Side-chain substitutions in a minibinder against a bacterial luciferase-like domain-containing protein

The surface that the binder covered on this bacterial luciferase-like domain-containing protein was built from helices and the loops between them. It offered patches of proline, leucine, valine, methionine and tyrosine, interspersed with arginines and aspartates. The binder was a helical miniprotein of 94 residues. All structures and binding outcomes described here were predicted by computation, and none was measured.

Target sequence: MAPRLQFGVLQFFSWPGRRRSIPEVYRRAFERIDIMESSGGYEAVWLAEHHFTSHSVSPSVSMMGTHIAARTERLRIGTAVTLAPMYHPLRLAEEIALLDVLSDGRVNWGAGRGNDPQEFGVFGLDLPSSYARFRENVDIVLRAWQTDRLSYQGEFHSFDNVEVLPKPVQRPHPPVWLAASSLDAIEWSAKAGHSILMDPHSSHADIGVKYAAYRRGLRAAGHSADDRVTPMARLVAVAPTDAEAIEVAAQGAEWTVSSMRDPRRRGLSKKIRLASAEEKAQDTRSPQERYVQDVIIHGSPERVVEQIRRLREEIGLHYLMCAPLSHRSFLLFTEEVIPKLV

Starting binder sequence: MSKKLREFQEEAREALRELKKVLDKLPPNASDNEEFQAIFHHLKNYFGEEFWMNITEDQQAILQHEFYKIFIDISYLLFFAMSQRRDIYDRKYQ

Predicted starting complex, target first:
């Protein structure tokens, strides 16, 4: 029997156009989380960490997670992801363990390197060594949770007999997910026996290849592949008609792609003249077009249901971490899509 | 940093020097998409398909670093470059 399809929400605290007050941005997000809790259709809310951008005003997933834990009783609280290199690893261990205690064991710990070079630059972190720091910090956090006193000798950190408190309430620790965007990262995670989070940018076909590689890597390392929960993150645009949904998806694609531009970069977009015919002969889609066509899940509720069923069959999707592109998309997904898939 | 990664960093710098020549040849009115395609095709051609199939996380971080030093953020482009197959419209989804 195929595994039951599960759902979560990847919660951004987006501030488009900076139109609403910041308190209102958060209030509306918490109202959405209340709906998630009461609906019973979602396994978890997953909090994204971002800095220095109105794309998402969520600089501390542990602080945000603590607020949500007090507001909810059943919903699990995931991080997707804590940006592990940007923390002192013992501070990260302390904060996530404390969140686990305060939530009565509802933490899903997702960790990643972070994809934004601006964050590394502003924090003064060396980008070339960032994955090495990520791997060491994850190792330190896991050891801090599982030993009474930590002694460690690493490339970036050394500790002698440090008692890290509190310990998490989940045994042996909160379940762990690693963000994995390349086959190399997937192989590393599978060898260590950790679950993975699939990125919101790769095409569905590529996600299928990554899932297959992940299952092979688990088996080759002697781990069970059978009970793994491997969420796929996706922007989701649901509307009453397919045409309305495409418009929502196009706006979301533009917003996503524009958030990756460095505003200090000058002059490149100002070179305008006389290239349009040759442009069209290149026969390649814009990043926005590719994102709408190959990545974002969009359509009427019925079309979205059919698309998700196909993903189950074709790529082995069993957990969709959806990021609804509007409040209406969230409501339609909750009320019209999920009930037809459970 | 290992000798292998330092050698890759120098290769990334050379790819970037060649890219500057490509970007300097763009029309004055090149759109953001034209610029993206120029960068994307340069990187795919310079490194080749076998490289993109086997790129490591450390290599990705080195590329991001070298490009960001000249104010080019390739973070999103890397997902497209690592694609295992061409993303063409599959008739089954139309």
């Amino acid at each position: 029997m195929a595994p039951r399809l599960q759902f979560g929400v990847l919660q951004f605290f987006s501030w488009p156009g900076r139109r609403r007050s910041i308190p209102e941005v958060y209030r509306r997000a918490f109202e959405r989380i209340d709906i998630m809790e009461s609906s019973g259709g979602y396994e978890a809310v997953w909090l994204a960490e971002h800095h220095f951008t109105s794309h998402s005003v969520s600089p501390s997933v542990s602080m945000m997670g603590t607020h949500i834990a007090a507001r909810t009783e059943r919903l699990r609280i995931g991080t997707a992801v804590t940006l592990a290199p940007m923390y002192h690893p013992l501070r990260l261990a302390e904060e996530i363990a404390l969140l686990d205690v305060l939530s009565d064991g509802r933490v899903n710990w997702g960790a990643g390197r972070g994809n934004d070079p601006q964050e590394f630059g502003v924090f003064g972190l060396d980008l070339p060594s960032s994955y090495a720091r990520f791997r060491e910090n994850v190792d330190i956090v896991l050891r801090a949770w599982q030993t009474d006193r930590l002694s460690y000798q690493g490339e970036f950190h050394s500790f002698d007999n440090v008692e890290v408190l509190p310990k998490p309430v989940q045994r042996p620790h909160p379940p762990v997910w690693l963000a994995a965007s390349s086959l190399d990262a997937i192989e590393w995670s599978a060898k260590a026996g950790h679950s993975i989070l699939m990125d919101p940018h790769s095409s569905h076909a590529d996600i299928g290849v990554k899932y297959a590689a992940y299952r092979r890597g688990l088996r080759a390392a002697g781990h069970s592949a059978d009970d793994r929960v491997t969420p796929m993150a996706r922007l989701v645009a649901v509307a009453p008609t397919d045409a309305e949904a495409i418009e929502v998806a196009a706006q979301g694609a533009e917003w996503t792609v524009s958030s990756m531009r460095d505003p200090r970069r000058r002059g490149l977009s100002k070179k305008i003249r006389l290239a349009s015919a040759e442009e069209k002969a290149q026969d390649t889609r814009s990043p926005q077009e590719r994102y709408v066509q190959d990545v974002i899940i969009h359509g009427s509720p019925e079309r979205v249901v059919e698309q998700i069923r196909r993903l189950r069959e074709e790529i082995g999707l069993h957990y969709l971490m959806c990021a609804p592109l509007s409040h209406r998309s969230f409501l339609l997904f909750t009320e019209e899509v999920i009930p037809k898939l459970v | 940093m290992s000798k292998k990664l330092r050698e890759f960093q120098e290769e990334a710098r050379e790819a970037l020097r060649e890219l500057k020549k490509v970007l300097d040849k763009l029309p004055p009115n090149a759109s953001d998409n034209e610029e993206f395609q120029a960068i994307f095709h340069h990187l795919k051609n310079y490194f080749g398909e076998e490289f993109w199939m086997n790129i490591t996380e450390d290599q990705q971080a080195i590329l991001q670093h070298e490009f960001y030093k000249i104010f080019i953020d390739i973070s999103y482009l890397l997902f497209f470059a690592m694609s295992q197959r061409r993303d063409i419209y599959d008739r089954k989804y139309q």

In the starting model, the binder's second helix lay against target R261, R265 and the stretch from T284 to P287. Its third helix covered target L127, P128 and Y131, and its fourth reached target H201, V257 and M260. Each candidate carried one substitution and was compared with the parent sequence, meaning the best design up to that point.

The first candidate, D90→S, removed the charge of a binder loop residue that had no stable contact with the target. It probably left the binder holding the target about as tightly, according to the prediction, and the parent sequence was retained. Serine made no stable contact either, although the binder shifted and its E35 left target L268. The charge at this position appeared to matter little.

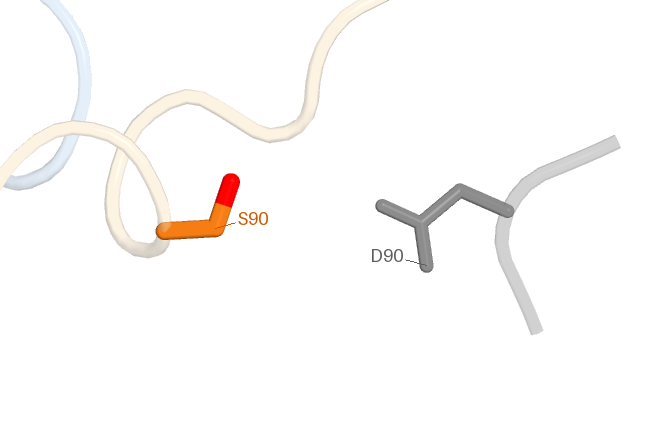
D90→S is shown with the old side chain in gray and the new one in orange; target residues, blue in other close-ups, were too distant to draw. Each close-up shows one of several predicted models, with close polar atoms joined by dashes; some don't hold up in repeat predictions, and the text doesn't count them.

P27→A replaced a binder loop proline that only grazed target R273. Scoring placed its predicted binding far below that of the parent sequence. No reliable bound arrangement emerged. So faint a contact could hardly explain the loss, but proline restricts the backbone and may have held this loop in a useful shape.

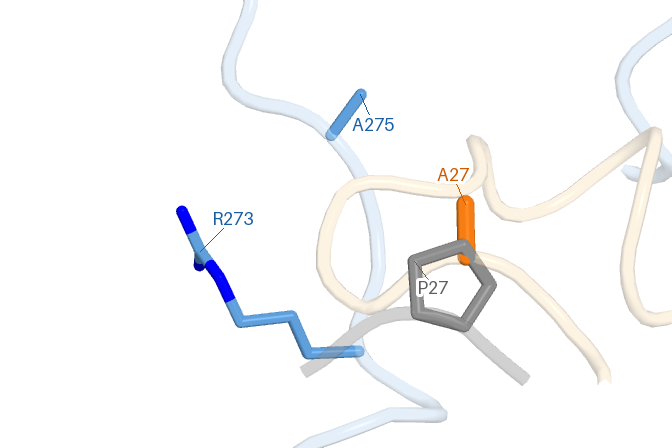
P27→A is shown with target R273 and A275.

Q64→V altered a residue in the binder's third helix that hydrogen-bonded to target R113 and the backbone of N115 while resting against L127. Predicted target engagement was reduced. Valine lay against target P117 and L127, and the binder adopted a different pose. A valine side chain cannot form hydrogen bonds, and its nonpolar contacts apparently did not compensate.

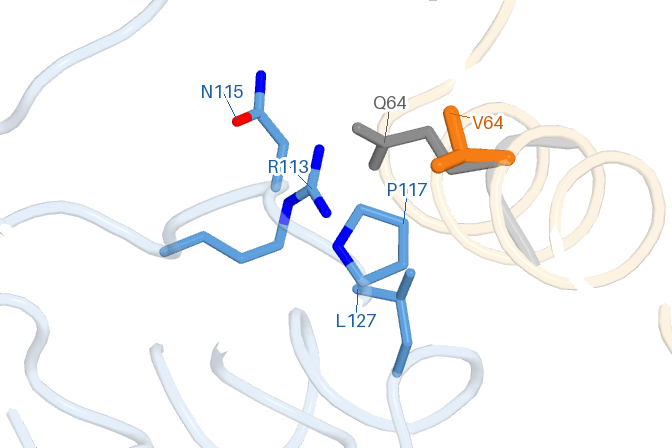
Q64→V is shown with target R113, N115, P117 and L127.

D73→E lengthened an acidic binder loop residue that touched target P117 and sat near the like charge of target D116. This made for a far better predicted binder, which became the parent sequence. The pose shifted and glutamate lay against target R265, while binder Q64, Y76 and F79 gained contacts with target P117, R261 and N115, respectively. Binder Q60 and S75 lost hydrogen bonds. The extra methylene probably let the carboxylate escape a repulsive neighbor and reach a positively charged loop.

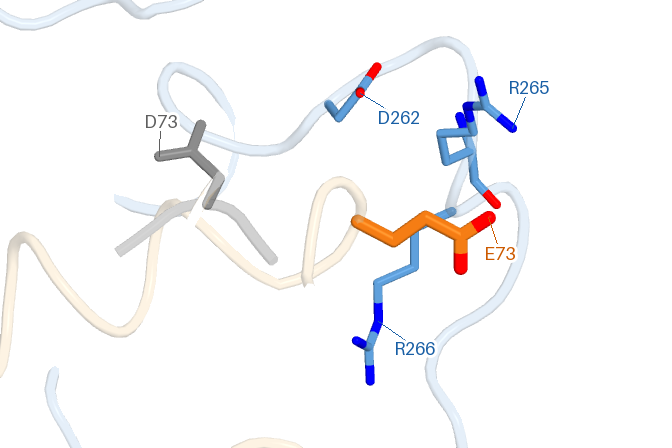
D73→E is shown with target D262, R265 and R266.

Y93→R changed a tyrosine near the binder's C terminus that made no lasting target contact. In the prediction it seemed to hurt binding badly. The arginine came up against target R216, and the binder shifted, losing the salt bridge from its D87 to target R290 and the hydrogen bond from its Q37 to the backbone of target R285. Repulsion between the two arginines was a plausible cause.

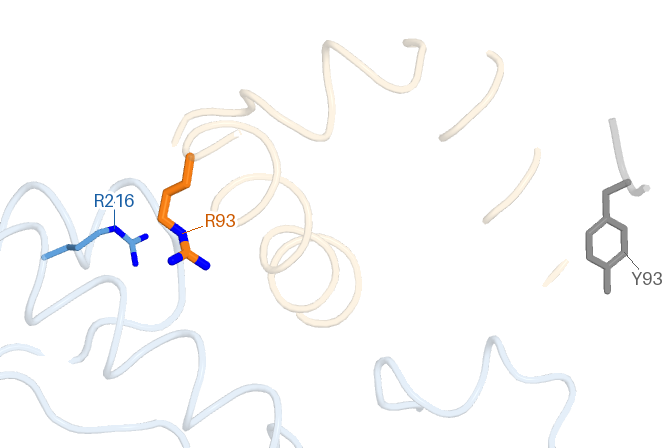
Y93→R is shown with target R216.

S31→Q enlarged a binder loop residue with no persistent target contact. It probably left the binder attached far less tightly, as modelled. The candidate could not be placed on the target with confidence, so no contacts explained the result. The loop may have needed a small residue for its shape or for clearance.

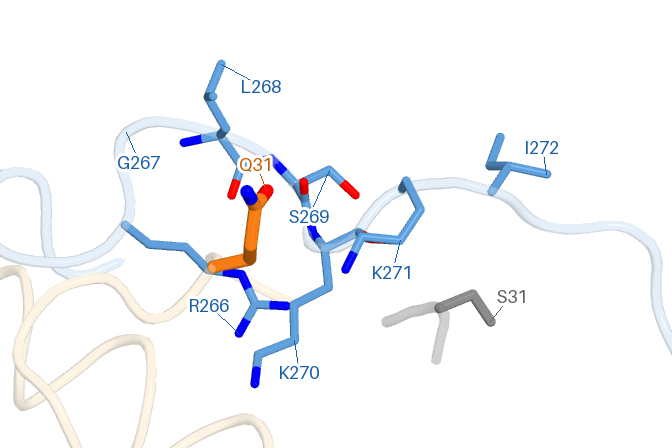
S31→Q is shown with the target stretch from R266 to I272.

T56→K replaced the threonine just before the binder's third helix, which rested against target D184. Its computed binding fell far below that of the parent sequence, and no dependable pose was found. Lysine beside aspartate might have looked attractive, but threonine often caps the start of a helix, and losing that support could have outweighed any attraction.

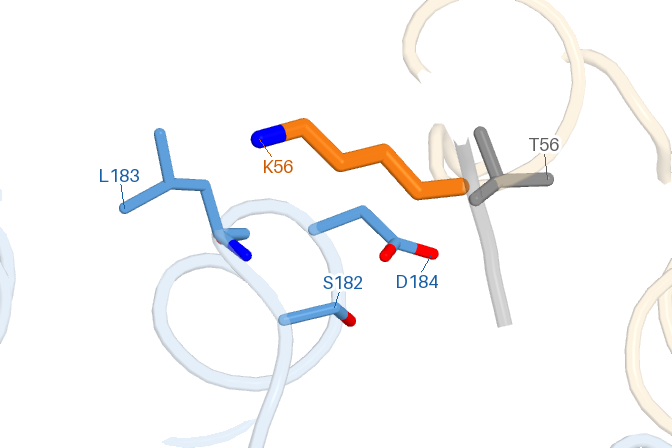
T56→K is shown with target S182, L183 and D184.

F79→T exchanged a ring in the binder's fourth helix that lay against target N115, H201 and M260. The predicted effect was weaker engagement. Of those partners, threonine reached only M260. The small polar side chain probably left empty much of the space that the ring had filled.

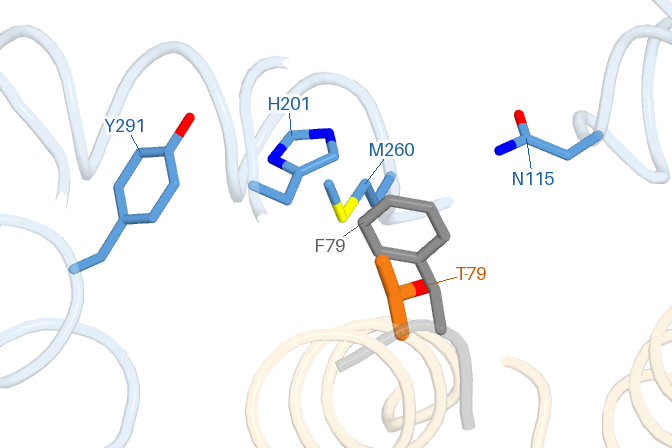
F79→T is shown with target N115, H201, M260 and Y291.

N29→D put a negative charge on a binder loop residue that had no regular target partner. The result was a far worse predicted binder. Aspartate found no partner either, but the pose shifted and binder F80 lost target Y291. Local contacts did not explain so large an effect; a change in loop conformation was one possibility.

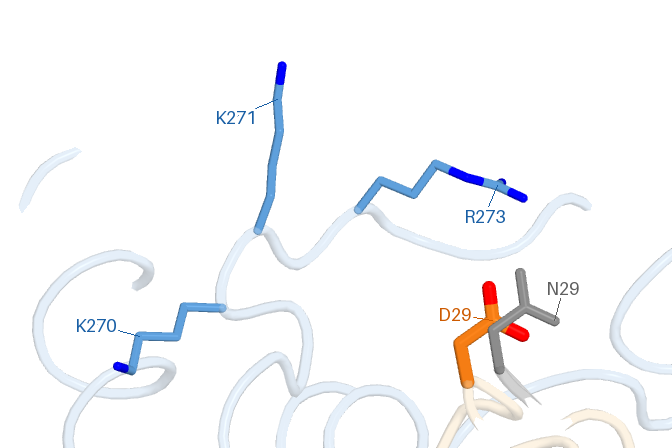
N29→D is shown with target K270, K271 and R273.

D58→E extended a residue in the binder's third helix that formed a salt bridge with target R135. It appeared to hurt predicted binding. Glutamate kept the bridge and added contact with target Y131, but binder A61 lost that tyrosine, and binder Q64 lost its hydrogen bonds to target R113 and N115. The added length may have unsettled its neighbors along the helix.

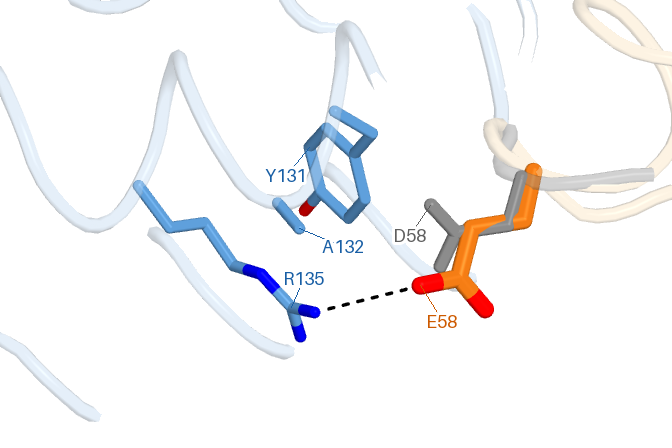
D58→E is shown with target Y131, A132 and R135.

Y89→E replaced a tyrosine at the end of the binder's fourth helix that did not consistently touch the target. The candidate was predicted to bind far less tightly. Glutamate also lacked a stable contact, while the pose moved and binder Q64 lost target P117 and its hydrogen bond to N115. The cause was unclear, though the ring might have supported the binder's own fold.

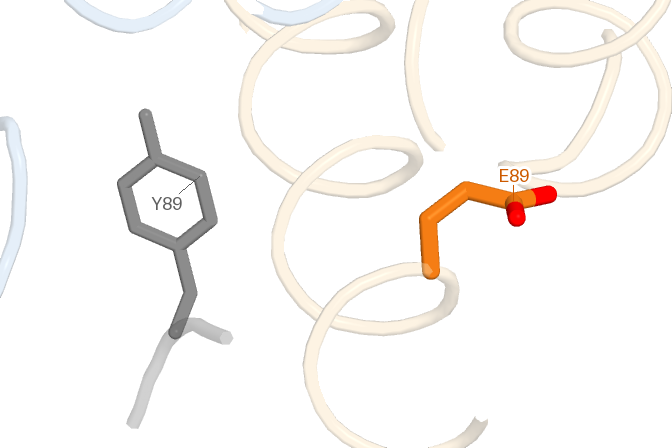
Y89→E is shown, with no target residue near enough to draw.

K92→D reversed a charge in the binder's tail, at a position without sustained target contact. Scoring put its predicted binding far beneath that of the parent sequence. Aspartate gained no partner, and in the shifted pose binder Q64, F79 and F80 lost packing against target P117, N115 and Y291, respectively. The effect was presumably indirect.

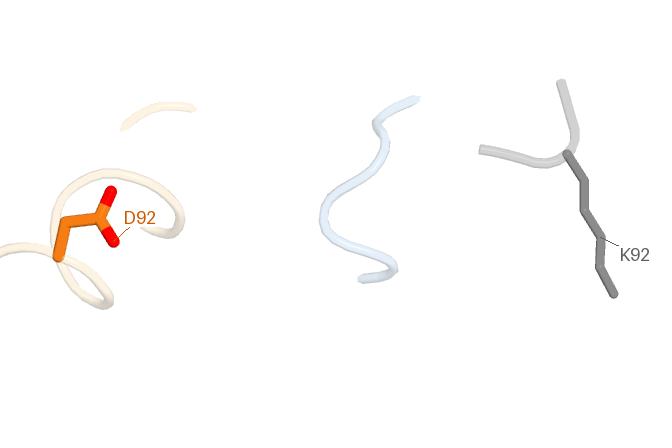
K92→D is shown, with no target residue within drawing distance.

Y76→F removed the hydroxyl from a ring in the binder's fourth helix that sat against target V257, M260 and R261. Modelled engagement of the target was reduced. Phenylalanine kept the same partners, so local packing did not explain the decline. Elsewhere, binder Q64 lost target P117 and its hydrogen bond to N115, suggesting that the hydroxyl may have helped to seat the binder.

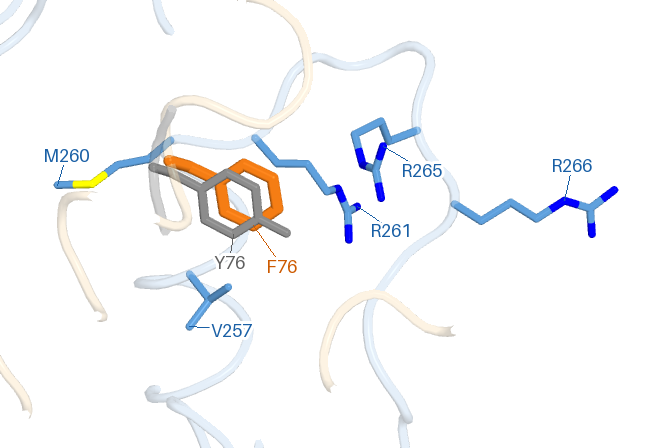
Y76→F is shown with target V257, M260, R261, R265 and R266.

E34→R reversed the charge of a residue in the binder's second helix that brushed target R273. It made for a worse binder in the prediction. Arginine had no stable target contact, and the pose shifted. A weak attraction to target R273 may have given way to repulsion.

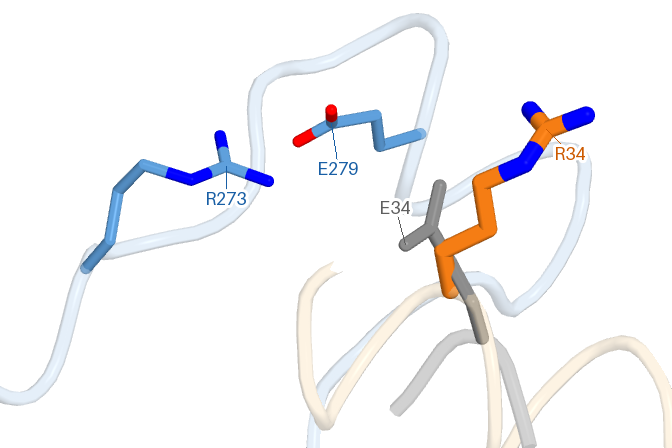
E34→R is shown with target R273 and E279.

I72→P changed the binder loop residue just before E73, where isoleucine lightly touched target D262 and R264. It seemed to help predicted binding and was kept. Proline only skimmed target D262. In the shifted pose, binder E57 formed a salt bridge with target R113, and binder D58 traded its bridge to target R135 for contact with Y131. Both new contacts had also appeared in weaker candidates, so they could not alone explain the gain. Proline may instead have stiffened the loop in a shape that presented E73 well.

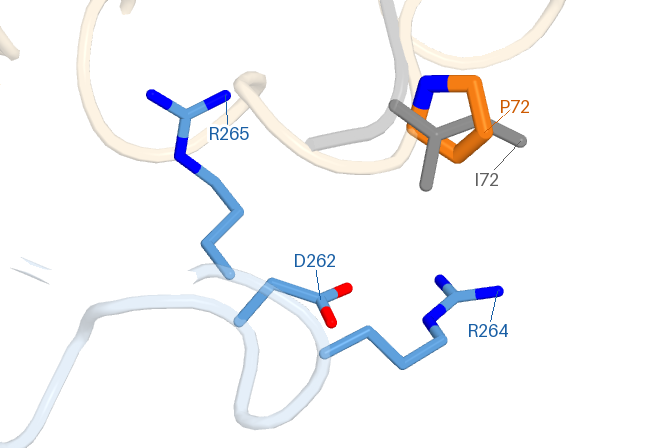
I72→P is shown with target D262, R264 and R265.

The best design overall was I72→P + D73→E. It was predicted to bind far better than the starting design, and its interface was modelled with confidence.

Final binder sequence: MSKKLREFQEEAREALRELKKVLDKLPPNASDNEEFQAIFHHLKNYFGEEFWMNITEDQQAILQHEFYKIFPEISYLLFFAMSQRRDIYDRKYQ

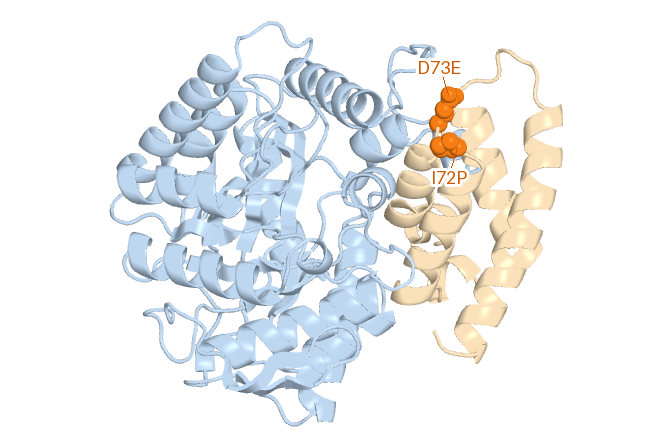
The whole final complex is shown with the target in pale blue, the binder in pale orange and the side chains of I72→P + D73→E as orange spheres.

Taken together, the predictions favored acidic binder residues facing the target's arginine-rich loop. In the final model, binder E73, preceded by proline, formed a salt bridge with target R264, binder D32 with R261 and R265, and binder E35 with R265. They also favored a hydrogen-bonding glutamine at binder position 64 for target R113 and N115, a large ring at 79 for target H201 and M260, and tyrosine at 76, which ultimately hydrogen-bonded to target R265. Binder F36 and F80 covered target P287, although neither was varied.

The predictions disfavored small replacements at binder positions 64 and 79, a longer acid at 58, and positive charge at 34, 56 or 93. They also favored keeping binder P27, N29, S31, Y89 and K92, where the substitutions tried were very costly despite little or no direct contact with the target.